Client: The target is the glycosyltransferase AglI from Euryarchaeota: MDECEGITHWILLPVAKDIVPCDLHNEMRTPGVIGVGGNTRPLISIVIPNYNGKHFLEGCLSSISAQTYRGFETILVDNASRDGSVSFVKERFPWVLVIENPVNLGFAGGTNSGIRQAKGQYILTLNNDTRLEPDFLEEVKTAIESEATVGVVAPKMLLMDGRINSTGMCISRSGAAWNRGMFEDDQGQYDAPGEVIGACAGAALYRRELFDDIGLFDEDFFLYHEDVDLSFRAFLAGWNCLYWPKAVVWHENSGTLDYGSDLCIYYVNRNILWFVVKSFPSWLLLSSLPWIIGRNIASVGFYALNGHLKVIVKSKIDALRGLPAAAGKRSSVKVCVSSDKITGYVRTWWQKESMRRNGDVR

The starting design is an 86-residue minibinder: MDDDDEFKIFIKNLKIVIKMAKNGADVESIEEFFKENDIDEVNRFNYLLVLYLLSPGNKKFQKKLLKKMKKYAKKIKDDADYIGFF

This is the structural model for those sequences.
């Protein structure tokens, strides 16, 4: 994520200490401490990885302070920022627990650092460039409590211009994944809740028991596709991911998506191979080889023609070098759902969501 | 999540495009097929790539294919549509 973006209009909100005077979470000024001393354990732990994202933090943390539901703690995991993020948060948001990692551990390692310290029954992973609607925590709490098998809640994520950012995750036989509905104008077409295969971890609520059952994010991924892998492992283990459109979050990505960067190209294209080799059940992996091989050939051609030959080749070489380690993780992946359910949720190929919804204008 | 149509549609159109090329259709005729059938840029790129790989003996055709593939690759990147698939 590029830090140099043109900041959209941020409303500078006061620290919410005078909004909920009885709430220990909002009244505490001591970093990293909430519920200590036996008062309460928070129900929700919000985990925010941060790397040089100081300019996003006021909007994000202010929207958390303004939540109607108060049973939460907030953990910022700083991945060795050099932009003054840590001092800013300690001064302006003293109720936030700050964890300082000595090096950048990526999204996966950074988020796991926060999860390990979290005391909540539910874990909200949240990007630092988001703003929550005031009832967001109340709504995701309602969603995850609706059934014990709900392990993941995917909120309605909007771009700041009002277009859809994500209404859940799509995962395909090639291992490629994308956000359902991304870039569509929001016309109410995603207003019904429903089961999806996974959630974008930029805003997703997880049941703690899910992590106990299947483990945390895979830190070898470092950045990108780690949430695809986690979501798929949860799905295979029988956890439901519930899309809940009443939980609304706004995503500020600098006004542009930098998914064409060498960094993104490298990690996405490396990690997609590790994902399928690690997490696809054997029958799915073997039957999907034509899709996997075809997509990998196509991605090399695509990025070569876009002037990214060096990075895509390096990515694929590193992917191949890491396949033994990815294969070694297969025994840790539980499969508790039928092959029919897997084929029902795994996409066979790319299609724009609008075309799929309209009955395929083939 | 109904997934049984996307790949069948992709293969159906791929067979048509391969047949057109075998029958001597030029790249412009294939592009008109894409327009008439509302083929998205990701799939257009993939169809042209298959034709490129299947036509090693026709350098003039391959050169035109690469020109169009480069155009689609740039458009996909500029519109951020490739996020997730590539």
């Amino acid at each position: 994520m590029d830090e140099c973006e043109g900041i959209t209009h941020w409303i500078l909100l006061p620290v919410a200490k005078d909004i909920v005077p009885c709430d220990l979470h909002n009244e505490m000024r001591t970093p990293g401490v909430i519920g200590v001393g036996g008062n309460t354990r928070p129900l929700i732990s919000i985990v925010i990885p941060n790397y040089n994202g100081k300019h996003f933090l006021e909007g994000c943390l202010s929207s958390i302070s303004a939540q109607t539901y108060r049973g939460f703690e907030t953990i910022l995991v700083d991945n060795a920022s050099r932009d003054g993020s840590v001092s800013f948060v300690k001064e302006r948001f003293p109720w936030v627990l700050v964890i300082e990692n000595p090096v950048n551990l990526g999204f996966a390692g950074g988020t796991n650092s926060g999860i390990r310290q979290a005391k909540g029954q539910y874990i909200l992973t949240l990007n630092n460039d988001t703003r929550l609607e005031p009832d967001f925590l109340e709504e995701v709490k309602t969603a995850i409590e609706s059934e014990a098998t709900v392990g993941v809640v995917a909120p309605k994520m909007l771009l700041m211009d009002g277009r859809i950012n994500s209404t859940g995750m799509c995962i395909s036989r090639s291992g490629a994944a994308w956000n359902r509905g991304m870039f569509e104008d929001d016309q109410g077409q995603y207003d019904a809740p429903g089961e999806v295969i996974g959630a974008c971890a930029g805003a997703a609520l997880y049941r703690r028991e899910l992590f106990d059952d299947i483990g945390l994010f895979d830190e070898d991924f470092f950045l990108y596709h780690e949430d695809v892998d986690l979501s798929f492992r949860a799905f295979l283990a029988g956890w439901n991911c519930l899309y809940w459109p009443k939980a609304v979050v706004w995503h500020e990505n600098s006004g542009t998506l930098d998914y064409g960067s060498d960094l993104c190209i490298y990690y996405v294209n490396r990690n997609i191979l590790w994902f399928v080799v690690k997490s696809f059940p054997s029958w799915l992996l073997l039957s999907s080889l034509p899709w996997i091989i075809g997509r990998n050939i196509a991605s090399v051609g695509f990025y070569a023609l876009n002037g990214h030959l060096k990075v895509i080749v390096k990515s694929k070489i590193d992917a191949l070098r890491g396949l033994p380690a990815a294969a070694g993780k297969r025994s840790s992946v539980k499969v508790c759902v039928s092959s029919d359910k897997i084929t029902g949720y795994v996409r066979t190929w790319w299609q724009k969501e609008s075309m799929r919804r309209n009955g395929d204008v083939r | 999540m109904d997934d049984d149509d996307e790949f069948k549609i992709f293969i159906k159109n791929l067979k048509i495009v391969i047949k057109m090329a075998k029958n001597g259709a030029d790249v412009e005729s294939i592009e008109e097929f894409f327009k008439e059938n509302d083929i998205d840029e990701v799939n257009r790129f993939n169809y042209l790539l298959v034709l490129y790989l299947l036509s090693p003996g026709n350098k003039k055709f391959q050169k035109k294919l690469l020109k169009k593939m480069k155009k689609y690759a740039k458009k996909i990147k500029d519109d951020a549509d490739y996020i997730g698939f590539f």

Where does it sit?

Consultant: Against a helical stretch of the target around Ala298, Phe302 and Leu305, and loops bearing Phe183, Tyr259, Trp349 and Trp350. All structures and binding outcomes here are computed rather than measured. Each step is compared with the reference, the best design so far.

Client: What does Phe10Met do? In the binder's first helix, Phe10 rests against target Trp349.

Consultant: Predicted affinity falls sharply. The variant cannot be placed reliably on the target, so its contacts are unknown. A flexible methionine is probably a poor substitute for a rigid ring beside tryptophan. Phe10 stays.

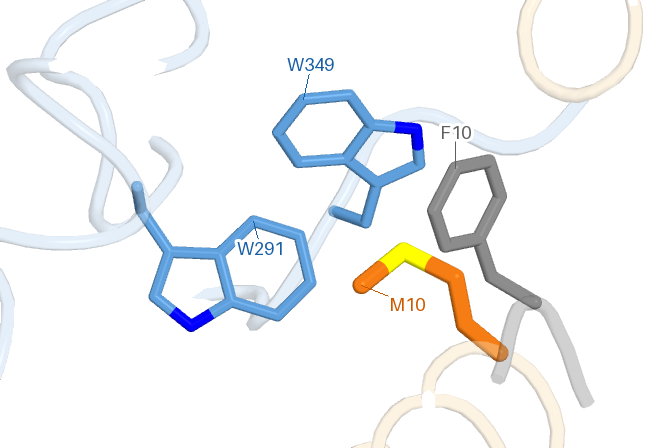
Phe10Met near target Trp291 and Trp349, with the old side chain gray, the new one orange and target residues blue. Each close-up shows one of several predicted models, with close polar atoms joined by dashes; the text follows the consensus of the predictions, so the two can differ.

Client: And Lys74Arg + Lys77Arg, in the fourth helix? Lys74 grazes target Asn306, while Lys77 lies against it and hydrogen-bonds to target His308.

Consultant: Predicted binding is essentially unchanged, so the reference stands. Both arginines meet Asn306 much as the lysines do, though the His308 bond disappears. That bond seems to matter little.

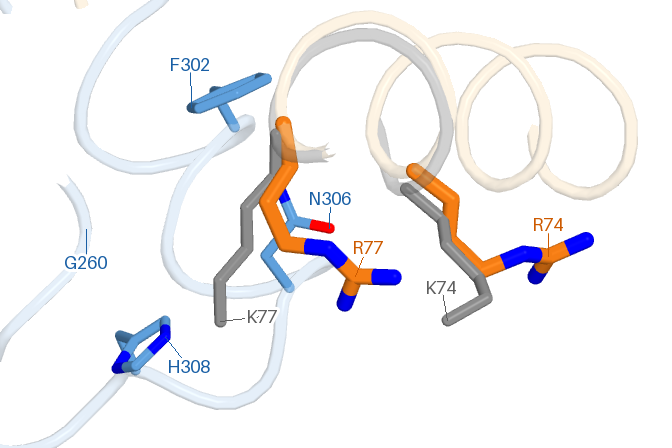
Lys74Arg + Lys77Arg with target Gly260, Phe302, Asn306 and His308.

Client: Binder Ala80, in the tail loop, touches target Phe183. What about Ala80Glu?

Consultant: It is predicted to boost binding and becomes the reference. Glu80 still touches Phe183 and forms a salt bridge with target Arg163, the likely source of the gain. The binder also shifts, bringing its Leu49 against target Ile297 and rearranging its first helix's contacts, which may contribute.

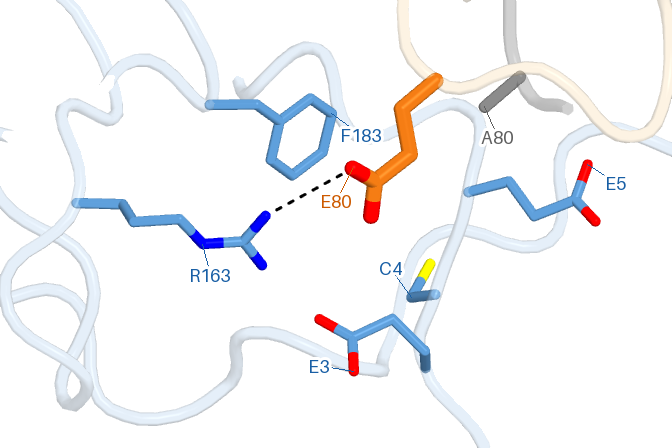
Ala80Glu, with the old binder laid onto the new pose, near target Arg163 and Phe183.

Client: How does Asp2Lys + Phe45Trp fare? Asp2 hardly reaches target Gln351, and Phe45, in the third helix, sits against target Phe302 and Leu305.

Consultant: The modelled interaction gets much weaker, and the pair is dropped. Lys2 skims target Thr343, while Trp45 adds contacts with target Ala298 and Gly301. The binder moves, and its Asp3 loses target Arg347 and Thr348. The larger ring may displace the binder, but the charge reversal could also be responsible.

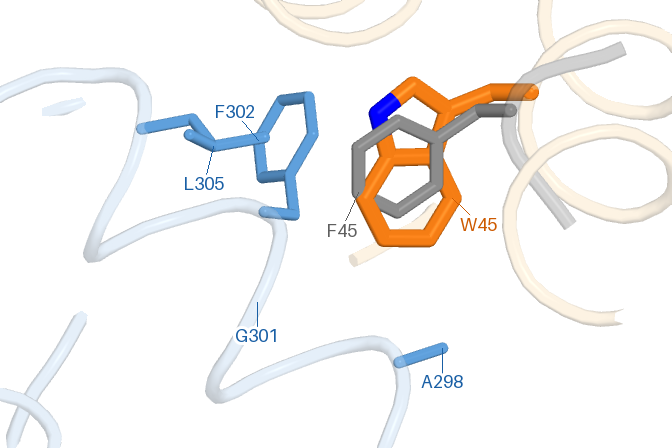
Phe45Trp with target Ala298, Gly301, Phe302 and Leu305.

Client: What about Phe10Ile + Phe86Pro? Phe10 contacts target Trp349. Phe86 nestles among target Ala298, Phe302 and Tyr303, with backbone hydrogen bonds to target Arg295 and Ser299.

Consultant: Predicted affinity falls, so both phenylalanines remain. Ile10 still meets Trp349. Pro86 keeps the Arg295 bond but trades the other contacts for target Trp350, and binder Glu80 loses its salt bridge as the pose shifts. Removing the terminal ring from its aromatic neighbours plausibly costs something, though Ile10 may share the blame.

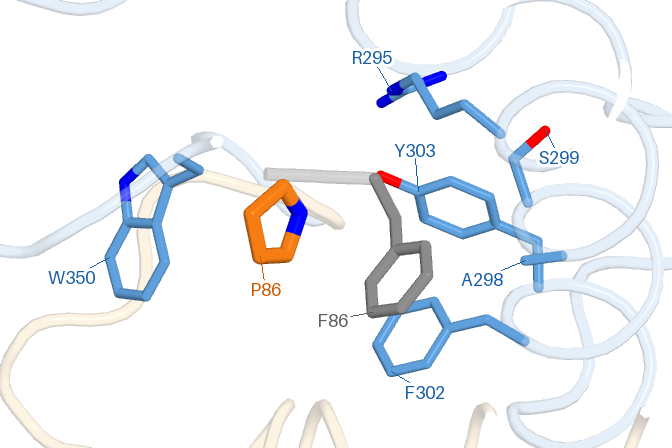
Phe86Pro with target Arg295, Ala298, Ser299, Phe302, Tyr303 and Trp350.

Client: And Asp2Ser + Asp81His? Asp2 brushes target Gln351, and Asp81, in the tail, forms a salt bridge with target Lys352.

Consultant: The modelled interaction gets stronger, and both mutations carry forward. Ser2 stays peripheral, while His81 gives up the bridge and leans on target Met355. In the shifted pose, binder Tyr82 also reaches Met355, and the backbone of binder Gly84 bonds to target Arg295. A better-seated tail may explain it, although neither mutation is tested alone.

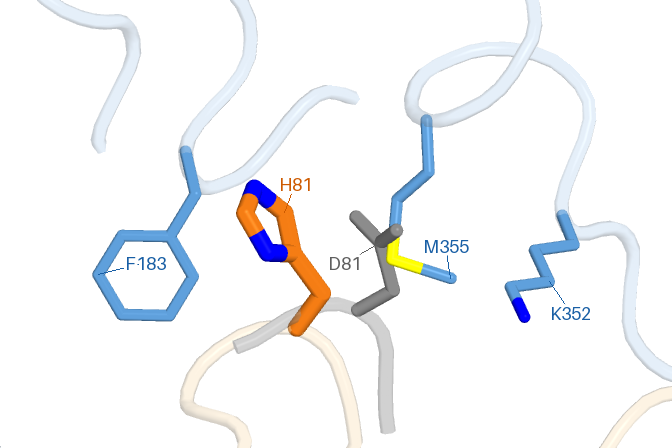
Asp81His with target Phe183, Lys352 and Met355.

Client: What happens with Asp3Glu + Lys77Ala? Asp3 lies along target Arg347, Thr348, Trp349 and Gln351, hydrogen-bonding to the Thr348 backbone. Lys77 touches target Asn306.

Consultant: This step is predicted to diminish binding and is set aside. Glu3 forms a salt bridge with Arg347 but loses the rest of that loop, and Ala77 scarcely reaches the target. The recent gains at binder Tyr82 and Gly84 vanish too. The shorter aspartate may fit the loop better, or alanine may be too small at 77.

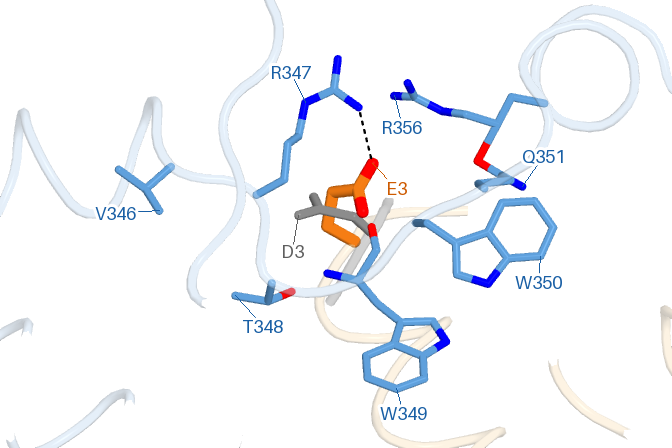
Asp3Glu with target Arg347, Thr348, Trp349 and Gln351.

Client: In the binder's third helix, Leu49 contacts target Ile297 and Ala298. What does Leu49Phe do?

Consultant: Predicted affinity falls steeply, so leucine stays. Phe49 keeps those neighbours and adds target Gly301, while binder Tyr82 loses target Met355. The contacts hardly explain so large a drop; perhaps the ring is too bulky between the helices.

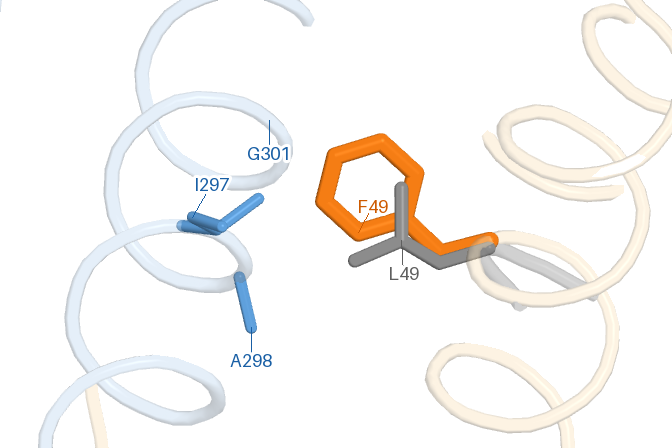
Leu49Phe with target Ile297, Ala298 and Gly301.

Client: And Asn43Asp + Lys77Tyr? Asn43, in the third helix, now only skims target Trp349 and Trp350, while Lys77 rests on target Asn306.

Consultant: Predicted affinity rises, making this the reference. Asp43 forms a salt bridge with target Lys352. Tyr77 spreads across target Gly260, Phe302, Tyr303, Asn306 and His308, hydrogen-bonding to His308 and the Gly260 backbone. Either the charge pairing or the broader packing could be responsible; this step cannot separate them.

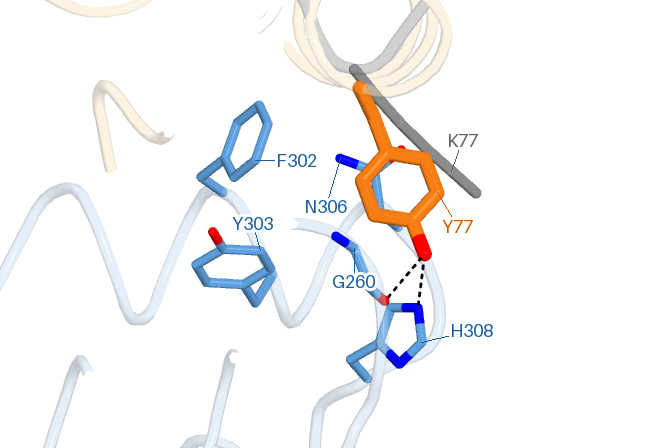
Lys77Tyr with target Gly260, Phe302, Tyr303, Asn306 and His308.

Client: How about Glu6Met + Phe7Thr, in the first helix? Glu6 touches target Trp349 and Lys352, and Phe7 touches target Trp291 and Trp349.

Consultant: The modelled interaction gets weaker, and neither is kept. Met6 meets target Trp349, Gln351 and Arg362, while Thr7 hydrogen-bonds to Trp349 and leaves Trp291. The binder shifts, and its Asp3 and Asp4 lose backbone bonds to target Thr348. Removing an acid beside positively charged target residues may hurt, but the two effects are entangled.

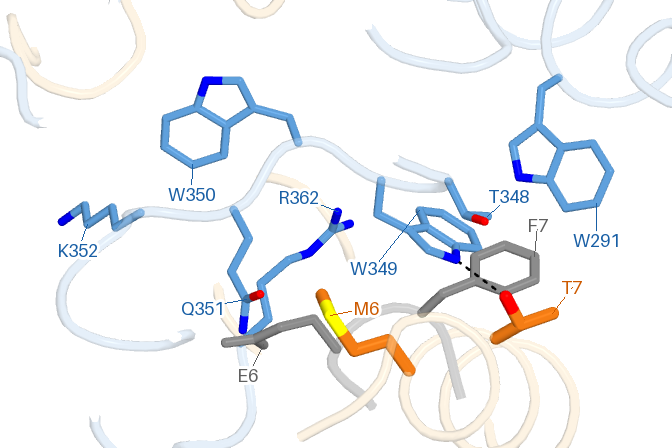
Glu6Met + Phe7Thr with target Trp291, Trp349, Gln351, Lys352 and Arg362.

Client: What of Lys70Ile + His81Ser? Lys70, in the fourth helix, grazes target Leu305, and His81 now lies against target Phe183 and Arg357.

Consultant: The pair is predicted to diminish binding greatly, so the reference holds. No dependable bound arrangement emerges, which leaves no contacts to explain the loss or assign it to either mutation.

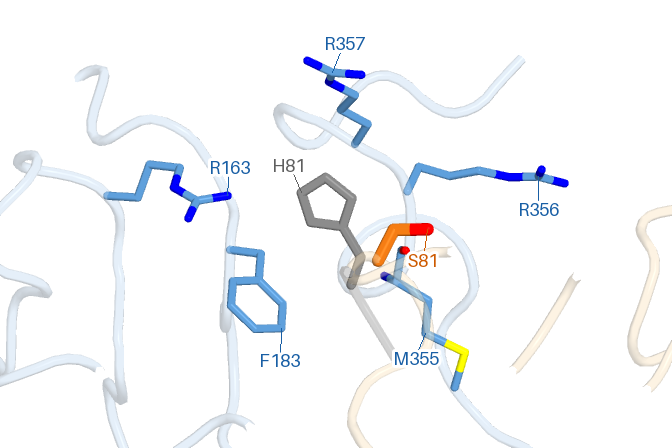
His81Ser, laid onto the earlier design's pose, near target Phe183, Met355 and Arg357.

Client: Binder Asp4 hydrogen-bonds to target Thr348 through both backbone and side chain. What does Asp4Asn do?

Consultant: Predicted affinity stays about level, and Asp4 is retained. Asn4 still hydrogen-bonds to Thr348, suggesting that a polar group suffices here without the charge.

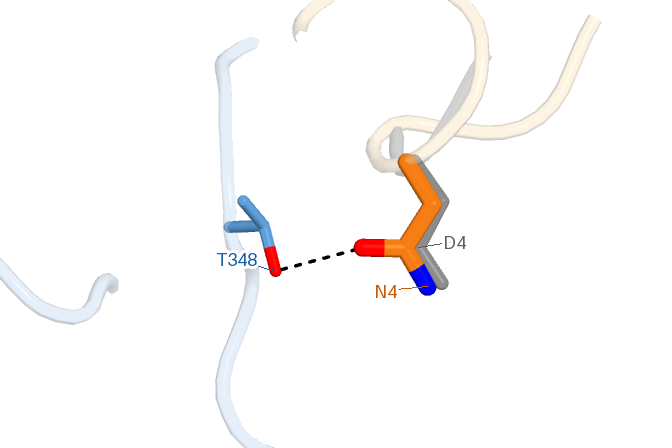
Asp4Asn beside target Thr348.

Client: And His81Lys, replacing the ring that touches target Phe183 and Arg357?

Consultant: It is predicted to boost binding and joins the reference. Lys81 has no persistent target contact, so nothing local explains the gain. The benefit may be indirect: among other rearrangements, binder Glu6 regains a salt bridge with target Arg356, and the backbone of binder Phe86 bonds to target Ser299 instead of Tyr303.

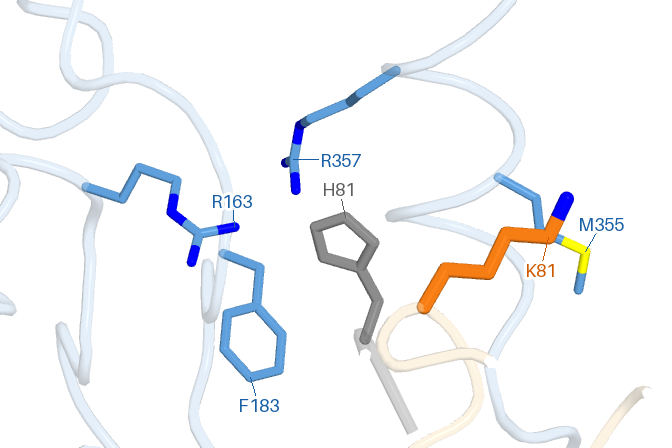
His81Lys with target Arg163, Phe183, Met355 and Arg357.

Client: What about Tyr77Asn? The tyrosine covers target Phe302, Tyr303 and Asn306 and hydrogen-bonds to target Gly260 and His308.

Consultant: The modelled interaction is about as strong as before, so Tyr77 stays. Asn77 touches only Phe302 and Asn306. The tyrosine's extra contacts apparently add little, which hints that Asn43Asp matters in their joint gain.

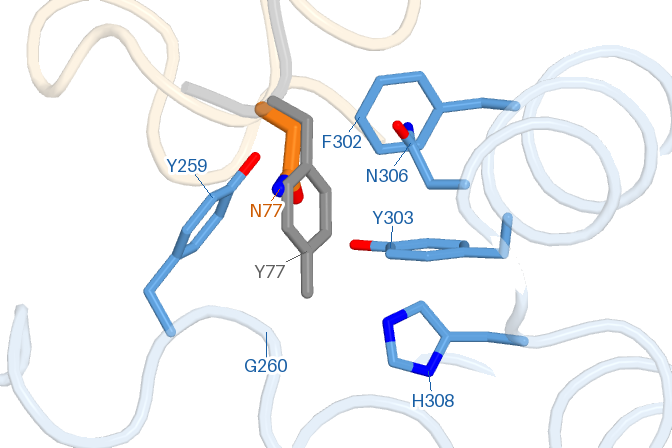
Tyr77Asn with target Gly260, Phe302, Tyr303, Asn306 and His308.

Client: And Phe7Thr + Ile83Val? Phe7 contacts target Trp291, Thr348 and Trp349, while Ile83, in the tail, contacts target Phe183, Thr256 and Tyr259.

Consultant: Predicted affinity hardly moves, and the reference is unchanged. Thr7 touches Trp291 and hydrogen-bonds to Trp349, and Val83 keeps the isoleucine's neighbours. Since threonine is tolerated here, Glu6Met looks the likelier cause of the earlier loss, though the surrounding sequence differs.

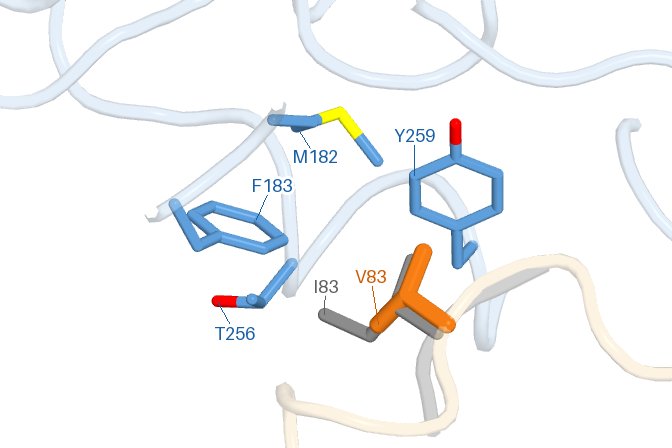
Ile83Val with target Met182, Phe183, Thr256 and Tyr259.

Client: Which design comes out best overall?

Consultant: The one carrying Asp2Ser + Asn43Asp + Lys77Tyr + Ala80Glu + Asp81Lys. Its predicted binding is far stronger than the starting design's, and its interface is modelled with confidence. Its sequence is: MSDDDEFKIFIKNLKIVIKMAKNGADVESIEEFFKENDIDEVDRFNYLLVLYLLSPGNKKFQKKLLKKMKKYAKKIYDDEKYIGFF

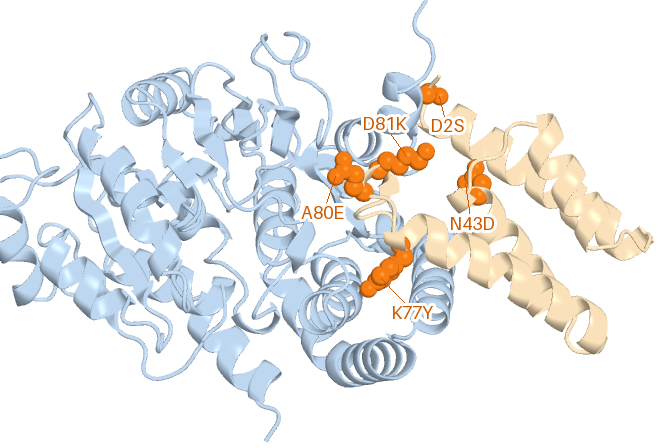
The final complex, target pale blue and binder pale orange, with side chains that differ from the start as orange spheres.

Client: So what does this target want from a binder?

Consultant: The predictions favor a closely fitted hydrophobic centre: phenylalanine at binder position 10 against target Trp349, and leucine at 49 against target Ile297 and Ala298. Paired mutations also suggest keeping binder Phe45 and Phe86 around target Phe302.

Around that centre, they favor acids facing the target's positive charges. Binder Glu80 with target Arg163 is the clearest case. Support is less direct for binder Asp43 with target Lys352, binder Glu6 with target Arg356, and binder Asp3 along the target's Arg347 loop. Binder position 81 is an exception, faring best with lysine despite making no steady contact.

There is latitude at binder positions 4 and 77, which accept asparagine, and at 7 and 83, which accept threonine and valine together. The predictions argue against methionine at 10 and phenylalanine at 49 and, less certainly, against tryptophan at 45, proline at 86, and Lys70Ile + His81Ser. On this surface, a larger side chain that touches more of the target does not reliably raise predicted affinity.